The target was the plasmid stabilization protein ParE from Hyphomicrobiales, possibly a single domain of it: MTPRLTREAVADLSRLYIDGFETFGSRQADRYAEGLEATLGRIAAYPRMACERPEFDPPLRLHPYGSHLIVYLISEDEDVLVIRILNARQDWQAALS

The starting antibody Fv, with VH and VL each numbered sequentially: VH: QVQLQQSGAELVRPGTSVKISCKASGYDSDDYNMGWVKQRPGHGLEWIGDIQMDTGKKNYNEKFKGKATLTADTSSSTAYMQLSSLTSEDSAVYFCATDKFDIEYWGQGTTLTVSS VL: DIQMTQSSSSFSVSLGDRTTITCKASEDISGILAWFQQKPGNAPRLLISGADFLQTGVPSRFSGSGSGKDYTLSITSLQTEDVATYYCQQLNNYPATFGGGTKLEIK

Co-folded model of the target and the binder:
Amino acid sequence: MTPRLTREAVADLSRLYIDGFETFGSRQADRYAEGLEATLGRIAAYPRMACERPEFDPPLRLHPYGSHLIVYLISEDEDVLVIRILNARQDWQAALS
Amino acid sequence: QVQLQQSGAELVRPGTSVKISCKASGYDSDDYNMGWVKQRPGHGLEWIGDIQMDTGKKNYNEKFKGKATLTADTSSSTAYMQLSSLTSEDSAVYFCATDKFDIEYWGQGTTLTVSS
Amino acid sequence: DIQMTQSSSSFSVSLGDRTTITCKASEDISGILAWFQQKPGNAPRLLISGADFLQTGVPSRFSGSGSGKDYTLSITSLQTEDVATYYCQQLNNYPATFGGGTKLEIK
């Protein structure tokens, strides 16, 4: 089961894959992407495992995977919406403002 | 491969300013952050701030506001950190750092000595 | 600011032994934590991100764990090249603070 992604989150995935491909080649980039997809599945199954961050409006949840942060919220209909997938060591907070 | 080359060691007097550079190569675009870290013996590592290379947007550790000024020159892929009103407390090794995907790249460090 | 405390500033470990280095945050950092290794005269080297994700090129004898406020770096079968100072860093909120470091020595 895969959660819904915003257009920005889809673009983040594309950039993430390209960066991984350029750094390590397709095999390692594919492996990283597969692990990320598995983590998205776990978030969809257990969406409240990460605590809500009220300093954001709307409040967001952050779940680390590898060198990235999966930024998501739980919609009013209890579906998971992934807002962004950002490099944890870049200025990810600016991207959320 | 990303490489970060910092400017050389500095020996300066108290009350002066210094500008340390960090030249990046190996990025396809300027859409990345450059961070700066201070290391004094016995004080470990301190995050100073970072700058988004393409926009010039900055984040500072409040401890270093007024002390450090971060700038970027996109035409040369070079980040700069200016340290002002130098005291002996500013004597340290200063690093620039950034990352691409899951590899973090560090400059070689710039040793600053502030002596009277 | 989030304070990062590494309770031991140094300790000695025998070659081949398992050791752990601890890091405590002053508030929940949700696993948004990195571990660095630094040898004298060198820049820090990123070992682990996201509390438990081993960076490419880092030996598998290194591992990270923890959640909430409490995090550990483990080294199984300690080697001579592991003599270094180890720092944790949180990236949960600005400023991105480091622990004070733990120097690891061989007995």

All structures and binding outcomes described here came from computational predictions, not measurements.

The first candidate carried VL Y94R in CDR-L3, where the tyrosine had hydrogen-bonded to target Asp91 and rested against Gln93. By the model, it was far more likely to bind than the starting design, and it became the running best. The arginine formed a salt bridge with target Asp91, and VL Gly50 gained a backbone hydrogen bond to target Gly66. Pairing the acidic loop residue with a positive charge probably drove the gain.

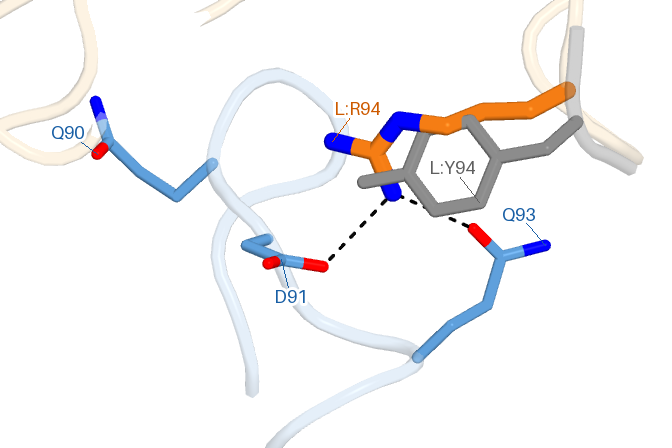
VL Y94R near target Gln90, Asp91 and Gln93, with the old side chain gray, the new one orange and target residues blue. The close-ups each come from a single predicted structure, whose polar contacts are dashed; only those that persist from model to model count as bonds in the text.

The next candidate combined VH N33E in CDR-H1 with VL F53Y in CDR-L2. The asparagine had contacted target Gln90, and the phenylalanine had lain against target Tyr32, Tyr65 and Gly66. The model judged the pair less likely to bind than the running best. VH Glu33 reached the backbone of target Asp91, while VL Tyr53 lost target Tyr65. Either an acid beside an acid or poorer packing could have been responsible.

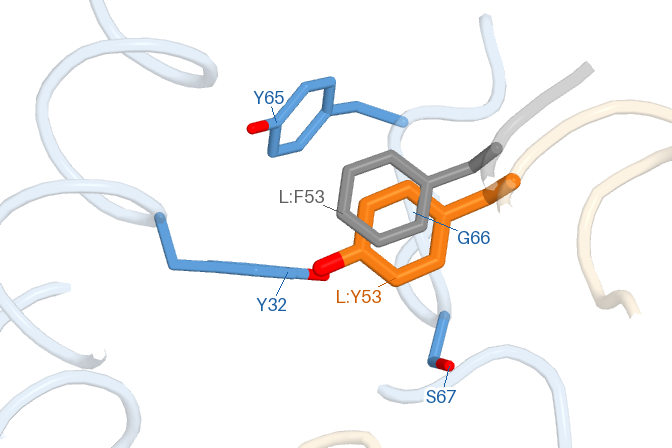
VL F53Y beside target Tyr32, Tyr65, Gly66 and Ser67.

VH K100H in CDR-H3 came with VL R94H. The lysine had only grazed target Glu22 and Thr23, whereas the arginine held the bridge to target Asp91. Predicted binding became far less likely. No reliable pose emerged, so contacts could not explain the result, though exchanging two positive charges for mostly neutral histidines plausibly suited these acidic patches poorly.

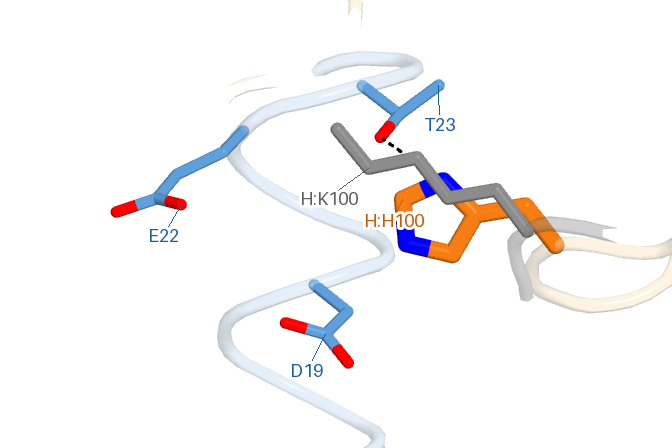
VH K100H with target Asp19, Glu22 and Thr23.

Another candidate joined VH S29Y, at a CDR-H1 position without stable contact, to VH K57R in CDR-H2, where lysine formed a salt bridge with target Asp91. It was more likely to bind, by the model, and both substitutions were kept. The tyrosine packed against target Arg15, and the arginine preserved the bridge while touching target Ala94. Either larger side chain may have helped by covering more surface.

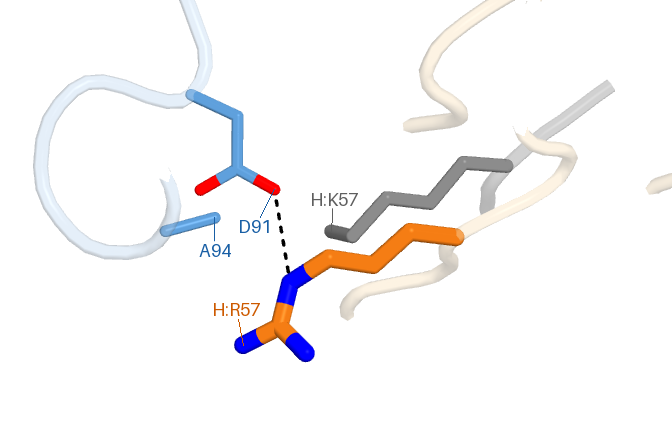
VH K57R beside target Asp91 and Ala94.

VL G50K altered the CDR-L2 glycine whose backbone hydrogen-bonded to that of target Gly66. The model rated this candidate far less likely to bind and could not place it with confidence. Where two backbones approached so closely, there was probably no room for a long side chain.

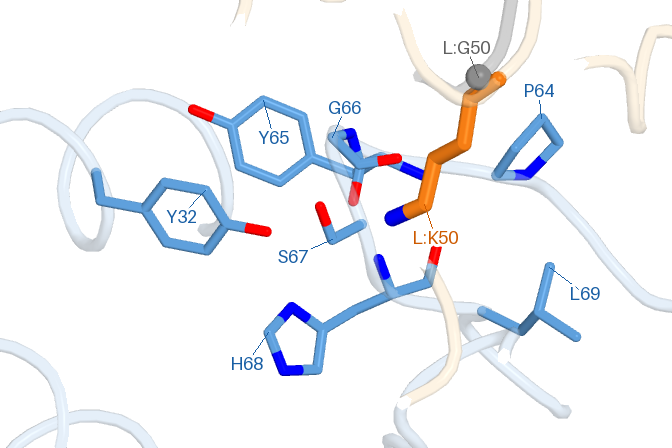
VL G50K laid onto the earlier design's pose, near target Tyr32 and Pro64 through Leu69.

In CDR-L3, VL N92E replaced an asparagine that hydrogen-bonded to target Arg53 through both backbone and side chain. Binding was predicted to be less likely. Glutamate made a salt bridge to that arginine in place of the hydrogen bonds, and VH Asp99 lost its bridge to target Arg89. The new charge pair apparently did not repay what it displaced.

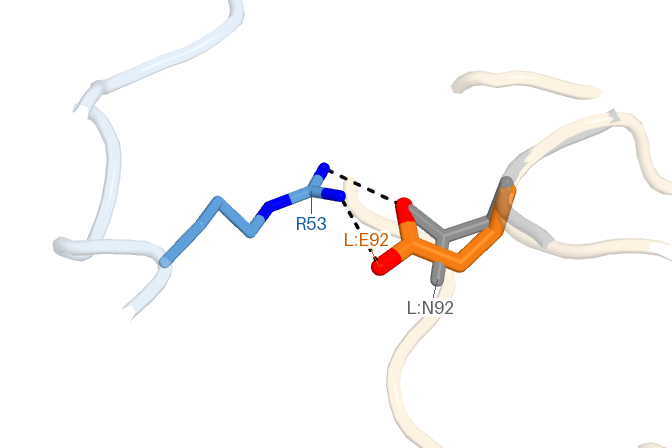
VL N92E facing target Arg53.

VH N33T and VL F53M were tried together. The asparagine had contacted target Gln90 and the Arg89 backbone, while the phenylalanine covered target Tyr32, Tyr65 and Gly66. This candidate was more likely to bind in the model and became the running best. Threonine hydrogen-bonded to target Gln90 and the Asp91 backbone, and methionine retained the phenylalanine's partners. A small neutral residue may have suited the loop, or a flexible hydrophobe the aromatic patch, but their effects were not separated.

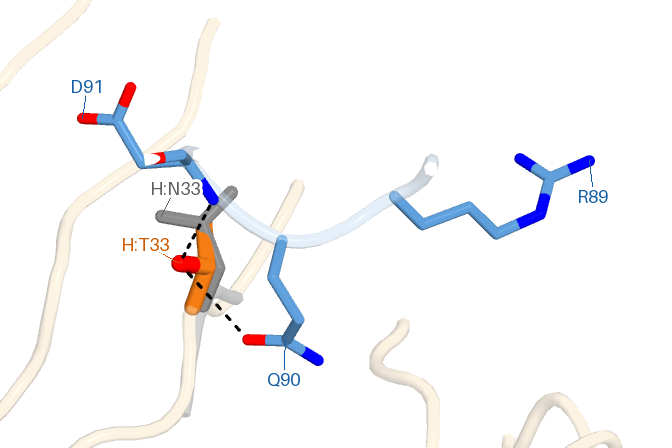
VH N33T beside target Arg89, Gln90 and Asp91.

Two CDR-H3 substitutions followed, VH I103D and Y105F. Isoleucine had packed against target Thr23 and Phe24, and tyrosine had brushed that same threonine. The model found binding more likely, so both were carried forward. Aspartate still touched target Phe24, which the new phenylalanine scarcely reached. Elsewhere, VH Lys100 gained a salt bridge to target Asp19, and VH Tyr29 packed against it too. The benefit may therefore have been indirect, through a resettling of the loop on the helix.

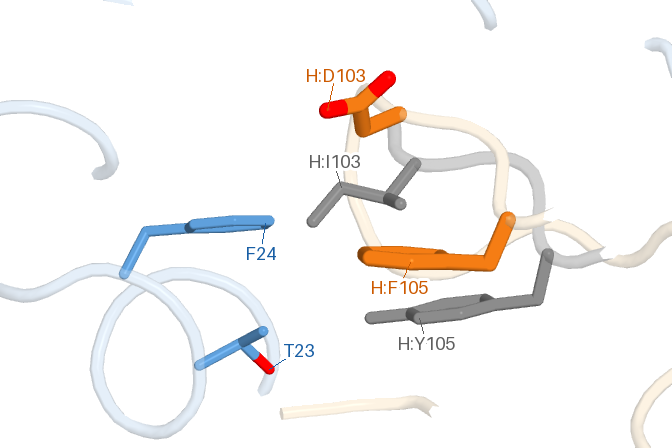
VH I103D and Y105F near target Thr23 and Phe24.

The next candidate paired VH D28E in CDR-H1 with the reversion VL R94Y. The aspartate had sat near the like-charged target Glu22, and the arginine had engaged target Asp91 and the backbone of Arg89 and Gln90. By the model, it was less likely to bind than the running best. Glutamate left the repulsion in place, and tyrosine merely rested on target Gln93. Losing the arginine was the likelier cause, given its earlier effect alone.

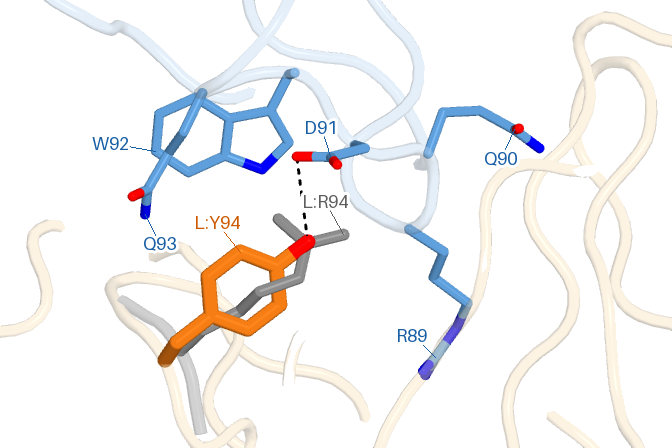
VL R94Y along target Arg89 through Gln93.

VH R57Y accompanied VL S30A in CDR-L1. The arginine had bridged to target Asp91 and touched Ala94, while the serine hardly reached target Pro64. This pair came out less likely to bind in the prediction. Alanine stayed just as peripheral, and tyrosine lay against target Asp91 without any polar bond, which may have been the cost.

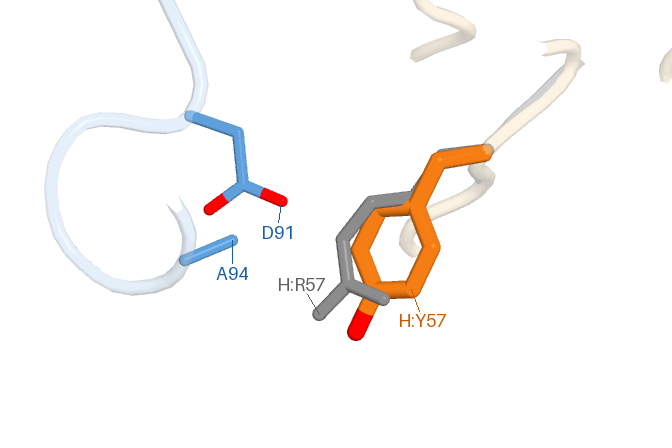
VH R57Y near target Asp91 and Ala94.

VL S49F changed a framework serine that nestled against target Gly66 and Ser67 and hydrogen-bonded to the latter's backbone. The modelled likelihood of binding fell. Phenylalanine reached target Ala88, but the hydrogen bond vanished, VL Leu91 lost its own contact with that alanine, and CDR-H3 backbone bonds shifted. The ring probably crowded a site that was already filled.

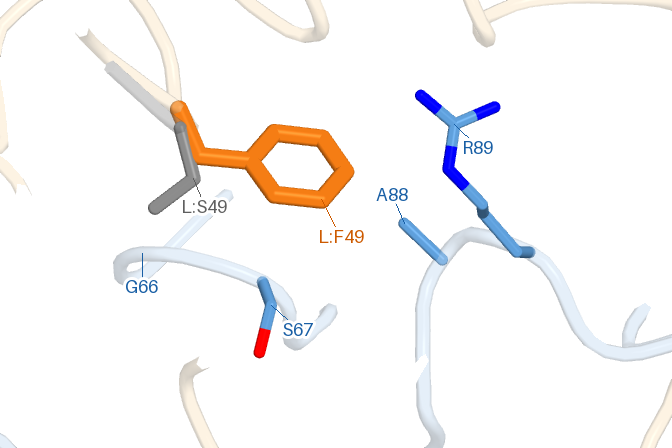
VL S49F among target Gly66, Ser67, Ala88 and Arg89.

Within CDR-H2, VH D50S was combined with VH R57H. The aspartate had made only glancing contact with target Arg89, and the arginine had paired with target Asp91. The model considered this candidate less likely to bind. Serine had no stable partner, histidine hydrogen-bonded to target Asp91, and VH Tyr29 lost its hold on target Asp19. This candidate alone could not show which substitution mattered.

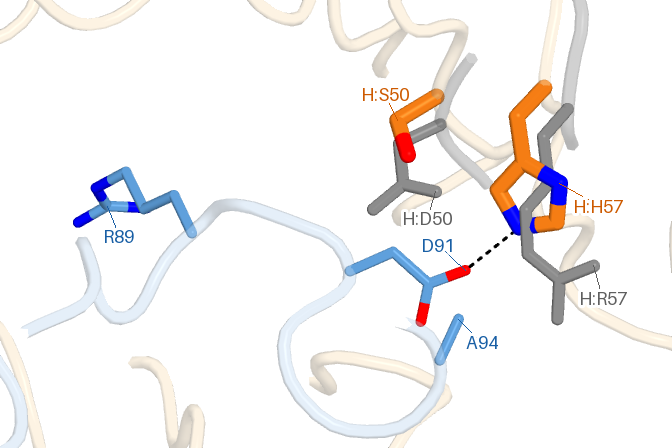
VH R57H and D50S with target Arg89, Asp91 and Ala94.

VH D31H and F105N replaced a CDR-H1 aspartate bridged to target Arg15 and a phenylalanine at the fringe of target Phe24. Together they made binding less likely, by the model. Neither new residue held a steady contact. The lost salt bridge was a plausible cause, although the asparagine might also have unsettled CDR-H3.

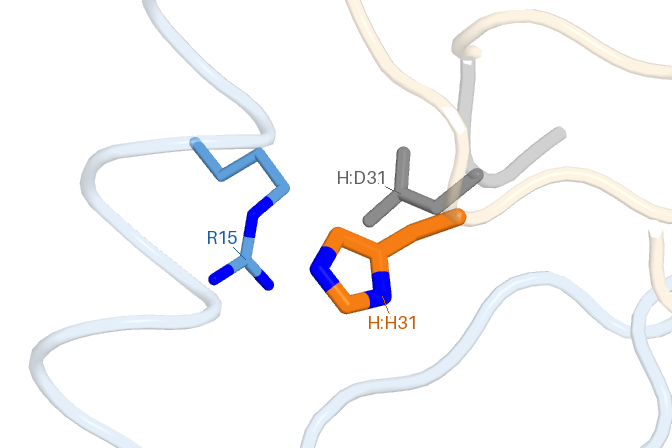
VH D31H near target Arg15.

VL Q89Y exchanged a CDR-L3 glutamine that hydrogen-bonded to target Arg89. The candidate was predicted to be less likely to bind. Tyrosine only skimmed that arginine, and VL Arg94 lost its bond to the backbone of target Gln90. A bulky, rigid ring seemingly could not reproduce the amide's geometry.

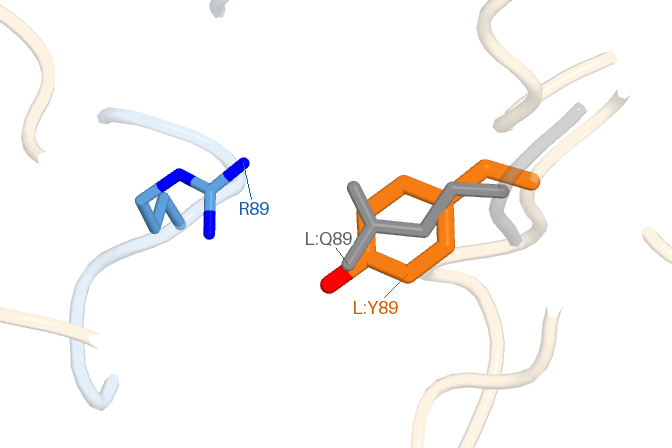
VL Q89Y beside target Arg89.

VL S30D put an acid where serine had lightly touched target Pro64. The model found it about as likely to bind, and the running best stayed unchanged. Aspartate formed a salt bridge with target Arg53, but VL Asn92 lost its backbone bond to that residue, so gain and loss may have cancelled.

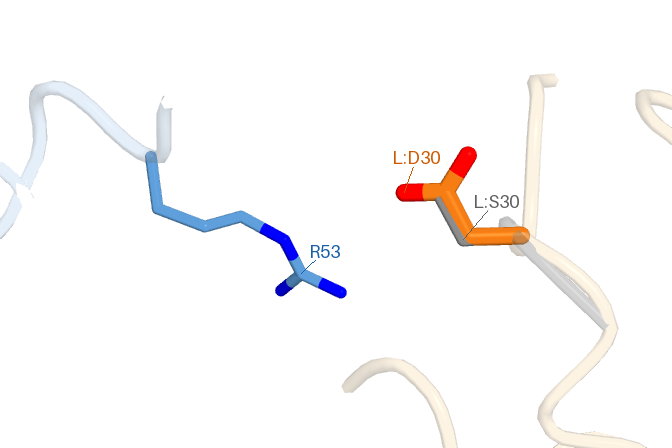
VL S30D near target Arg53.

VH D103N was tested with VL N92F. The aspartate had leaned on target Phe24, and the VL asparagine had hydrogen-bonded to target Arg53. Binding was less likely according to the model. VH Asn103 kept its packing, whereas VL Phe92 lay against the arginine without hydrogen bonds, though VL Asn93 picked one up. As with VL N92E, losing the original asparagine's bonds was a reasonable suspect.

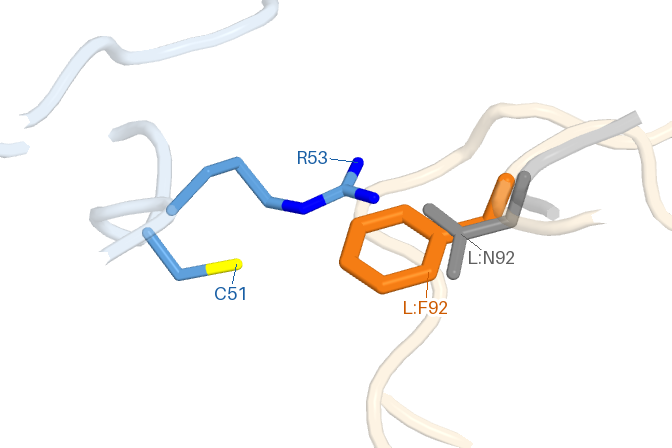
VL N92F beside target Cys51 and Arg53.

VH R57H then appeared alone, replacing the arginine that bridged to target Asp91 and touched Ala94. By the model, it was about as likely to bind as the running best, and it was not kept. Histidine hydrogen-bonded to target Asp91, suggesting that a polar contact sufficed here without a full charge. That pointed to VH D50S, alone or in combination, as the liability in the earlier pair.

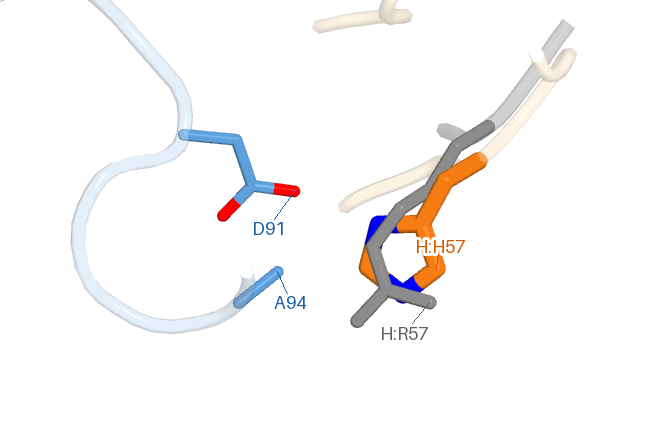
VH R57H beside target Asp91 and Ala94.

The best design overall carried VH S29Y, N33T, K57R, I103D and Y105F with VL F53M and Y94R. It had a confidently predicted interface and was far more likely to bind than the start, by the model.

Its sequence was: VH: QVQLQQSGAELVRPGTSVKISCKASGYDYDDYTMGWVKQRPGHGLEWIGDIQMDTGRKNYNEKFKGKATLTADTSSSTAYMQLSSLTSEDSAVYFCATDKFDDEFWGQGTTLTVSS VL: DIQMTQSSSSFSVSLGDRTTITCKASEDISGILAWFQQKPGNAPRLLISGADMLQTGVPSRFSGSGSGKDYTLSITSLQTEDVATYYCQQLNNRPATFGGGTKLEIK

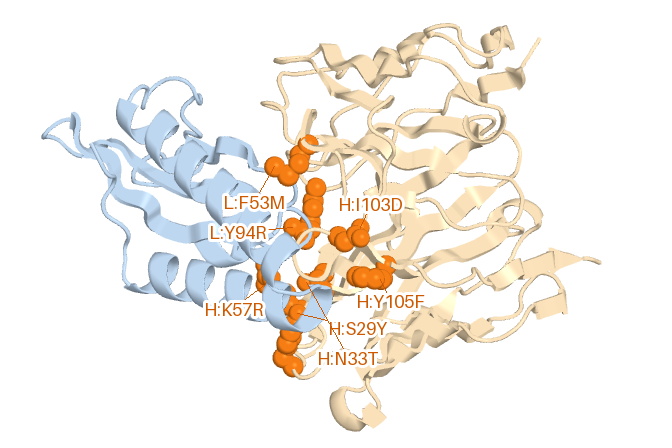
The final complex, with the target pale blue, the binder pale orange and side chains that differ from the start as orange spheres.

Overall, the predictions favored a binder that surrounded the target's Arg89 to Asp91 loop with complementary polar groups. Target Asp91 was best served by arginine at VL 94, the clearest single gain, along with a hydrogen-bonding arginine or histidine at VH 57. Target Arg89 was met by the acid of VH Glu104 and the amide of VL Gln89.

On the helical face, VH Phe101, which was never varied, packed among target Leu16, Phe24 and Tyr32. Nearby, VH Tyr29 and Lys100 engaged target Asp19, and VH Asp31 paired with target Arg15. Around target Gly66, the model preferred small residues at VL 49 and 50 and accommodated a hydrophobe such as methionine at VL 53. At target Arg53, it preferred the hydrogen bonds of VL Asn92.

The predictions argued against bulk at VL 49, 50 or 89, against giving up VL Arg94 and, less directly, against removing VH Asp50. New salt bridges to target Arg53 that displaced existing hydrogen bonds brought no predicted benefit.